Biochemist: The target is an HD domain-containing protein from Mycobacteriales, with this sequence: MATLTLPEVVELAREAHRGQVDKAGRDYFDGHLRPIAESLAVFGPDAVELGWVHDIVEDTGMSLTALREAGVRESIVTAVDSVTRREGEPYLEFIGRSCNDEHGRQGKLADNAWNLILNPDLAAVDPTRAASLLRGRYVPARVQLLAANGLREDSTQVLQMQAVLYRHRERLRR

The starting minibinder is: QEVDIEEFADRLARYVARAMAEGDDDDDDDDDNDDSLFSNKEFTEFISPLSKKGLPEWLYYISEVMKRIEELQ

Structural biologist: Every structure and outcome here is a computed view of the interface, not a laboratory measurement.

Biochemist: Does S63A/E70R in the binder favour binding or disfavour it?

Structural biologist: Favours it, by prediction, so this becomes the best design so far. In the binder's third helix, Ala63 touches the target's Glu153 as serine did. Glu70 had no lasting partner, whereas Arg70 forms a salt bridge with Glu153, despite the nearby positive charge of target Arg152. Removing an acid near Glu153 may help, but the two substitutions' effects can't be separated.

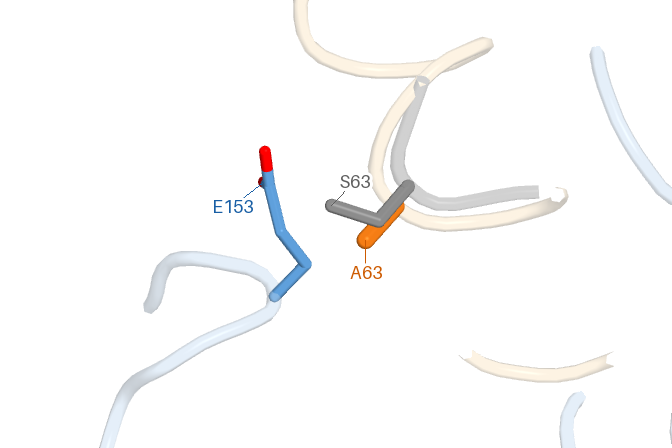
S63A beside target Glu153, with the old side chain gray, the new one orange and target residues blue. These views use one predicted model apiece and draw its polar contacts as dashes; the discussion ignores those that don't recur across predictions.

Biochemist: Does L59N strengthen binding to the target?

Structural biologist: Yes, predicted binding is much stronger, and we carry it forward. Leu59, also in the third helix, only grazed the target's Ile117 and Gln162. Asn59 rests against target Tyr166 and hydrogen-bonds to it, while binder Trp58 gains contact with target Asn119. An amide with a partner seems to suit this spot better than a poorly packed hydrophobic group.

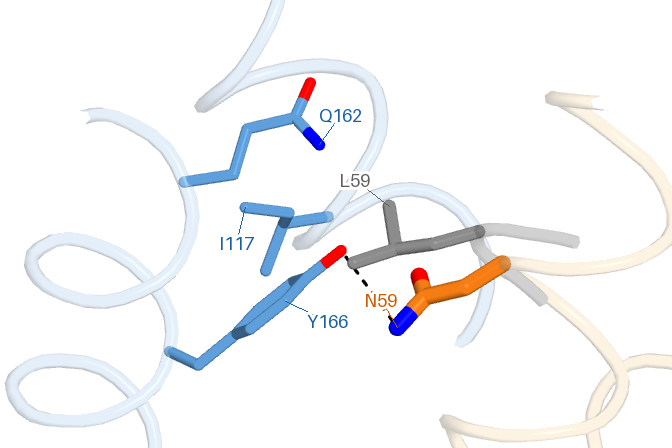
L59N with target Ile117, Gln162 and Tyr166.

Biochemist: Is binding preserved in the V16Y/D29Y variant?

Structural biologist: No, it's sharply reduced in the prediction. Val16, in the binder's first helix, lies against the target's Val139 and Pro140. Tyr16 keeps only Pro140, and binder Leu12 and Met20 also lose contacts. In the binder's loop, Asp29 brushed target Ser132, and Tyr29 finds no partner. I suspect the ring at 16 is too bulky, though it isn't tested alone.

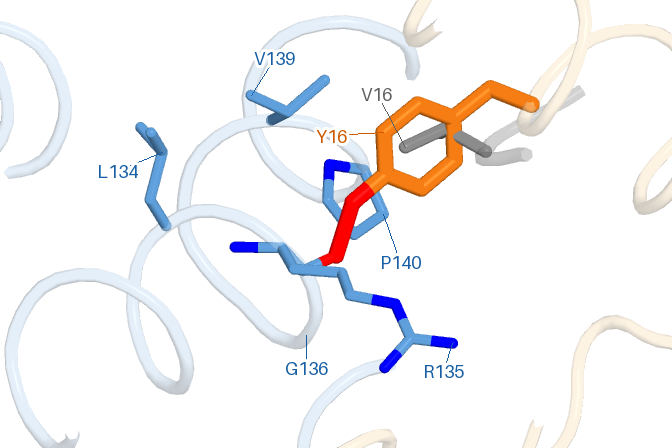
V16Y with target Leu134, Arg135, Gly136, Val139 and Pro140.

Biochemist: Is binding better after M66N, or not?

Structural biologist: Not. It's predicted to be worse. The binder's Met66 reaches from the third helix across target Arg142, Val143 and Glu153. Asn66 hydrogen-bonds to Glu153 but leaves the other two, and binder Arg70 loses its salt bridge. The new bond apparently can't replace the packing of a long, nonpolar side chain.

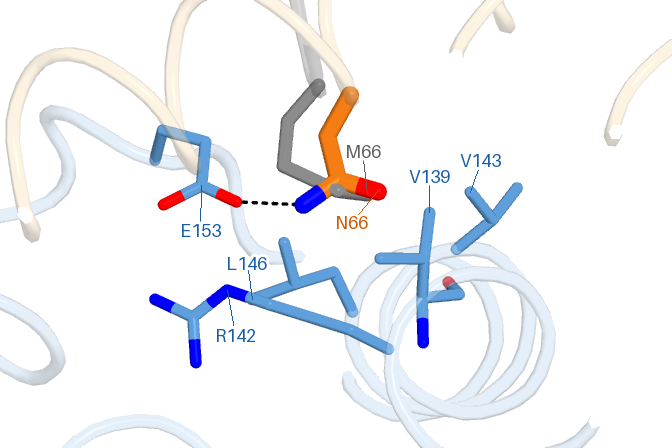
M66N with target Val139, Arg142, Val143, Leu146 and Glu153.

Biochemist: Should I expect D29N to boost binding?

Structural biologist: No, expect no change, so we keep the aspartate. Its faint contact with target Ser132 disappears, and the charge at this loop position seems unimportant.

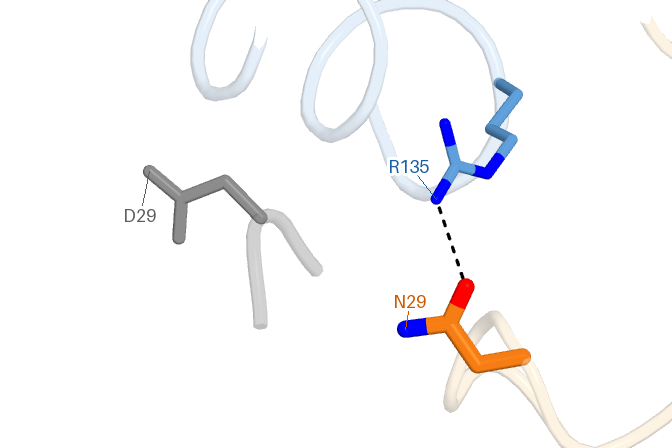
D29N near target Arg135, with the old binder laid onto the new pose.

Biochemist: Does D31L/S39T favour binding or disfavour it?

Structural biologist: The prediction favours it, making this the best design so far. Both sit in the binder's loop. Position 31 holds no contact before or after, and Thr39 skims target Arg135 as serine did. In the second helix, binder Asn40 gains a hydrogen bond to the backbone of target Thr128, and Ile47 meets target Leu134. Any benefit looks indirect, and I can't assign it to either substitution.

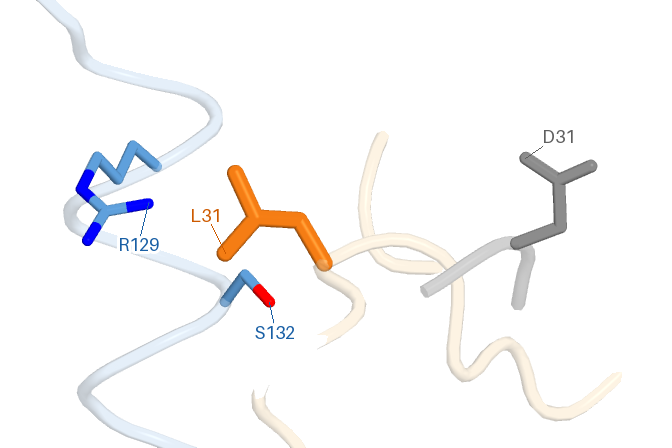
D31L near target Arg129 and Ser132, with the old binder laid onto the new pose.

Biochemist: Does I69E strengthen binding?

Structural biologist: No, computed binding stays about the same, and we keep isoleucine. Either side chain touches target Val143 from the third helix. Perhaps glutamate's methylene groups supply enough contact.

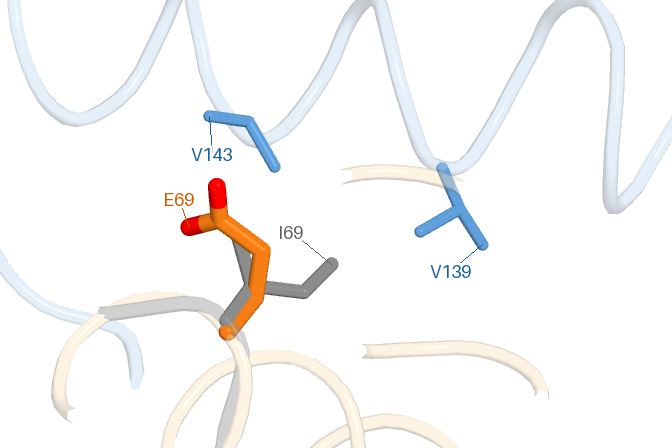
I69E with target Val139 and Val143.

Biochemist: Is binding preserved with S48A?

Structural biologist: No, the prediction has it reduced. Ser48, in the binder's second helix, only brushes target Pro127, and alanine loses that. Binder Asn40 also gives up its bond to the target's Thr128 backbone, while other contacts come and go. These changes don't clearly explain the decline.

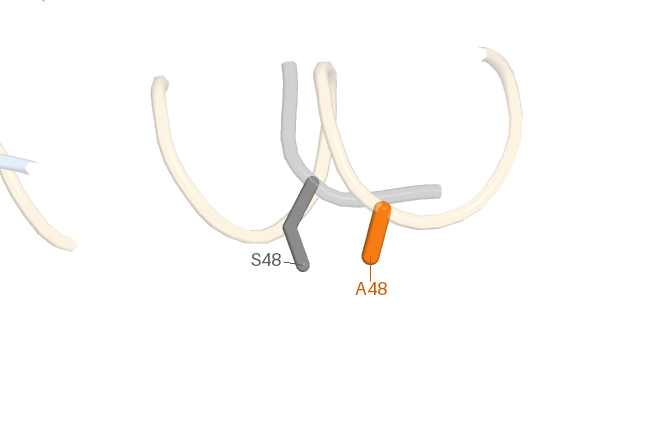
S48A, with the old binder laid onto the new pose and no target residue close enough to draw.

Biochemist: Is binding better after Y15S/T44A, or not?

Structural biologist: Not better; it's predicted to be unchanged, so neither is kept. The binder's Tyr15 leans on target Arg135, which serine hardly reaches. At binder position 44, alanine keeps threonine's contact with target Pro127 but loses Thr128. New contacts, including a backbone hydrogen bond from binder Asp27 to target Arg137, may compensate.

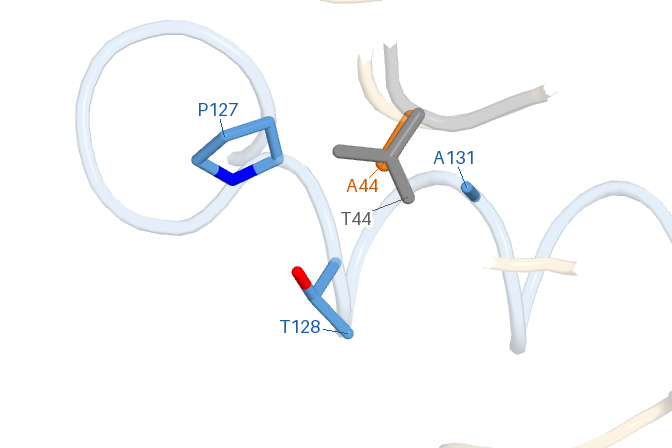
T44A with target Pro127, Thr128 and Ala131.

Biochemist: Should I expect D25N/I62K to boost binding?

Structural biologist: No, expect a steep decline. In the binder's loop, Asn25 loosens aspartate's contact with target Leu92. In the third helix, Lys62 still meets target Leu116, as isoleucine did, but the whole binder shifts, losing hydrogen bonds from its Phe38 and Asn40. Placing a charge against leucine is a plausible cause, though Asn25 may contribute.

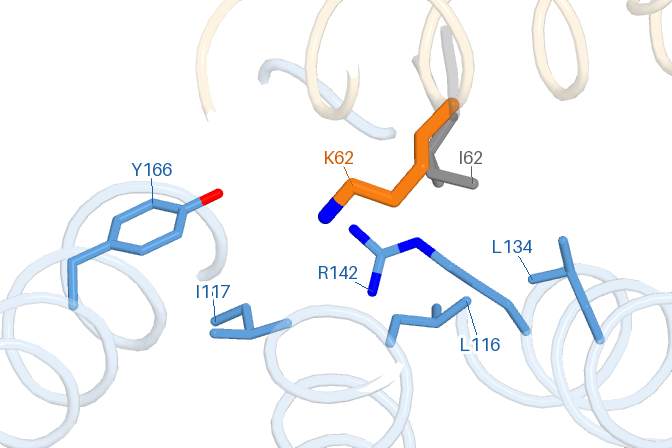
I62K with target Leu116, Ile117, Leu134, Arg142 and Tyr166.

Biochemist: Does V16M/F43V favour binding or disfavour it?

Structural biologist: Strongly disfavours it, in the model. Met16 keeps valine's contacts with target Val139 and Pro140, but binder Met20 comes away from target Pro140, Val143 and Gln144. In the second helix, Val43 retains target Ala131 and Arg135 but cannot reach Leu134 as phenylalanine did. Crowding at 16, a gap at 43, or both could be responsible.

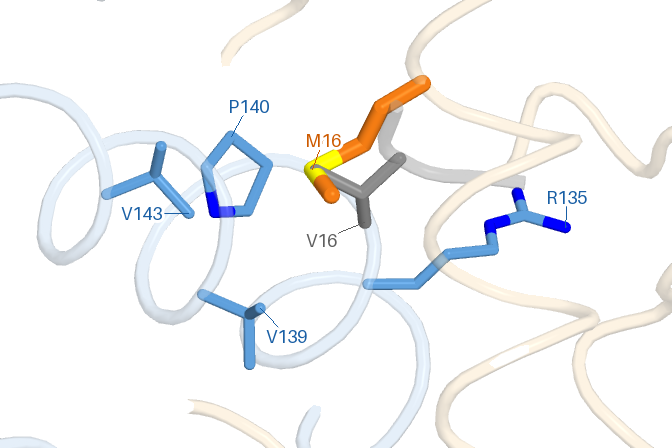
V16M with target Arg135, Val139, Pro140 and Val143.

Biochemist: Does Y15F/D25W strengthen binding?

Structural biologist: No, predicted binding gets weaker. Phe15 keeps tyrosine's contact with target Arg135. Trp25 extends beyond target Leu92 to Arg135, Gly136 and Pro140, and hydrogen-bonds to the Gly136 backbone. However, binder Phe38 and Asn40 lose their hydrogen bonds to Arg135. The large ring may gain its contacts at their expense, though it isn't tested separately.

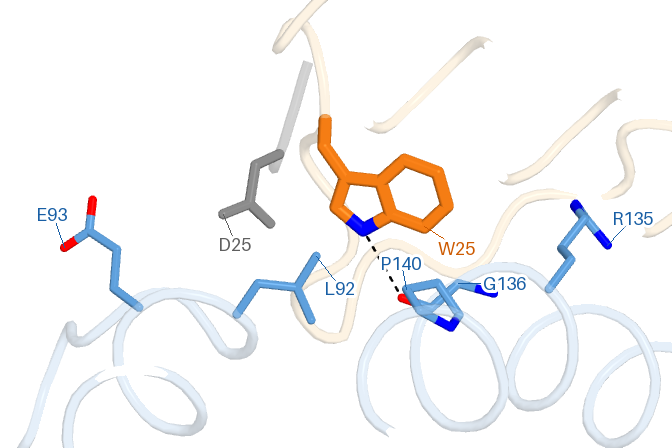
D25W with target Leu92, Glu93, Arg135, Gly136 and Pro140.

Biochemist: Is binding preserved in the I47F/S51F variant?

Structural biologist: No, the model shows a large drop. These second-helix positions keep their target partners, Leu134 for 47 and Pro120 for 51, but binder Asn40 loses its bonds to target Arg135 and the Thr128 backbone. The two rings together may be too large for the helix to seat properly.

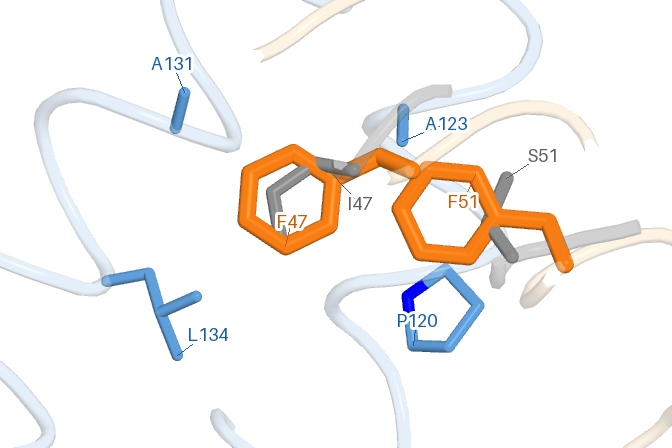
S51F and I47F with target Pro120, Ala123, Ala131 and Leu134.

Biochemist: Is binding better after D29N/F38M, or not?

Structural biologist: Not better; the prediction is unchanged, and neither is adopted. Binder position 29 stays free of the target. Met38 keeps phenylalanine's hydrogen bond to target Arg135, which uses the binder's backbone and so needs no ring. Asn40 loses its bond to the target's Thr128 backbone, suggesting that this bond alone isn't decisive.

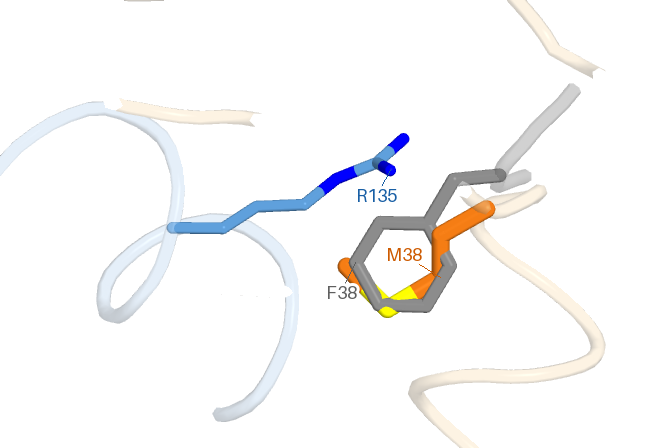
F38M beside target Arg135.

Biochemist: Should I expect T39I to boost binding?

Structural biologist: No, expect a decline. Isoleucine loses threonine's light touch on target Arg135, and the flanking binder residues, Phe38 and Asn40, lose hydrogen bonds to Arg135 and the target's Thr128 backbone, respectively. A small hydroxyl-bearing residue may help shape the loop as it enters the second helix.

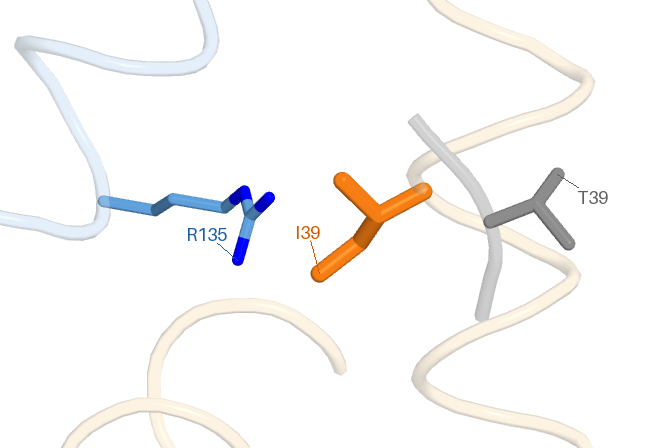
T39I near target Arg135, with the old binder laid onto the new pose.

Biochemist: Does R70T favour binding or disfavour it?

Structural biologist: Neither, it seems from the prediction, so arginine stays. Threonine gives up both the salt bridge to target Glu153 and the contact with like-charged target Arg152, and those may roughly cancel. The earlier gain from S63A/E70R could therefore reflect removing glutamate, or adding Ala63, more than the bridge.

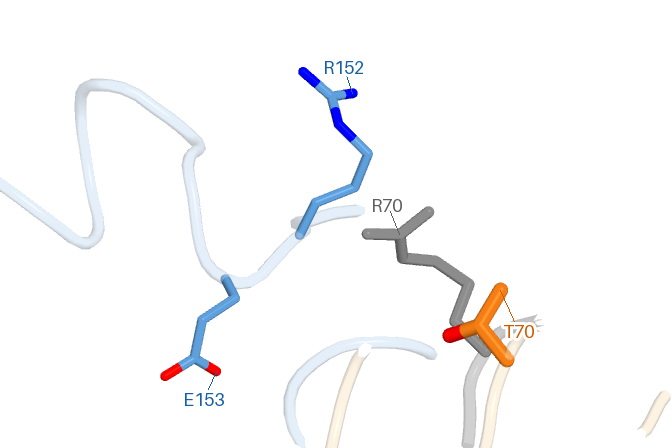
R70T with target Arg152 and Glu153.

Biochemist: Does D29A strengthen binding?

Structural biologist: No, modelled binding stays about the same, and it isn't kept. Neither side chain engages the target, consistent with the indifference to asparagine here.

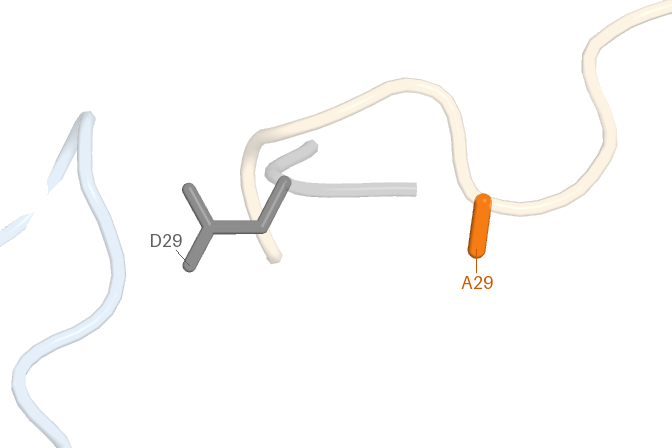
D29A, with the old binder laid onto the new pose and no target residue close enough to draw.

Biochemist: Which design is best overall?

Structural biologist: The one carrying D31L/S39T/L59N/S63A/E70R. It has a confidently modelled interface and is predicted to bind far better than the starting design. Its sequence is: QEVDIEEFADRLARYVARAMAEGDDDDDDDLDNDDSLFTNKEFTEFISPLSKKGLPEWNYYIAEVMKRIRELQ

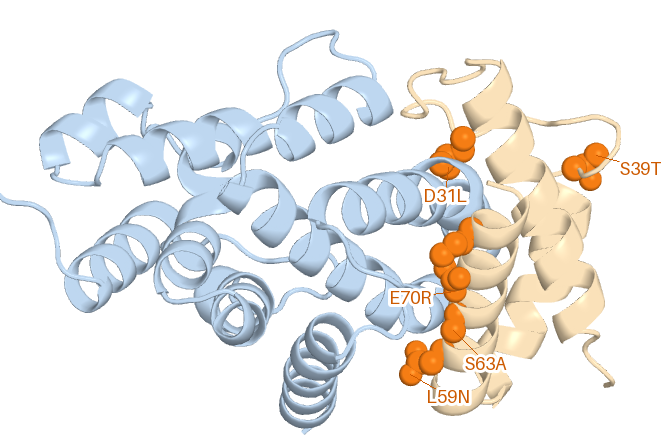
The whole final complex, with the target pale blue, the binder pale orange and side chains that differ from the start as orange spheres.

Biochemist: What does this target want from a binder?

Structural biologist: The predictions favour snug nonpolar packing with well-placed hydrogen bonds. The clearest single-substitution evidence supports an amide at binder position 59, facing target Tyr166, and a long nonpolar residue at 66, across target Arg142 and Val143. Binder Ser48 and Thr39 also fare better than their nonpolar replacements, despite little direct contact.

Paired substitutions suggest, less firmly, keeping binder Val16 compact against target Val139 and Pro140, Phe43 aromatic against Leu134, and Ile62 hydrophobic against Leu116. Binder Met20, Asn40 and Trp58 also carry the modelled interface, though none is varied. Binder positions 29, 38, 69 and 70 tolerate some change.

The predictions argue against bulky rings at binder positions 16 and 25 or at 47 and 51 together, against a charge at 62, and against gaining a contact by disturbing the packing and hydrogen bonds around it.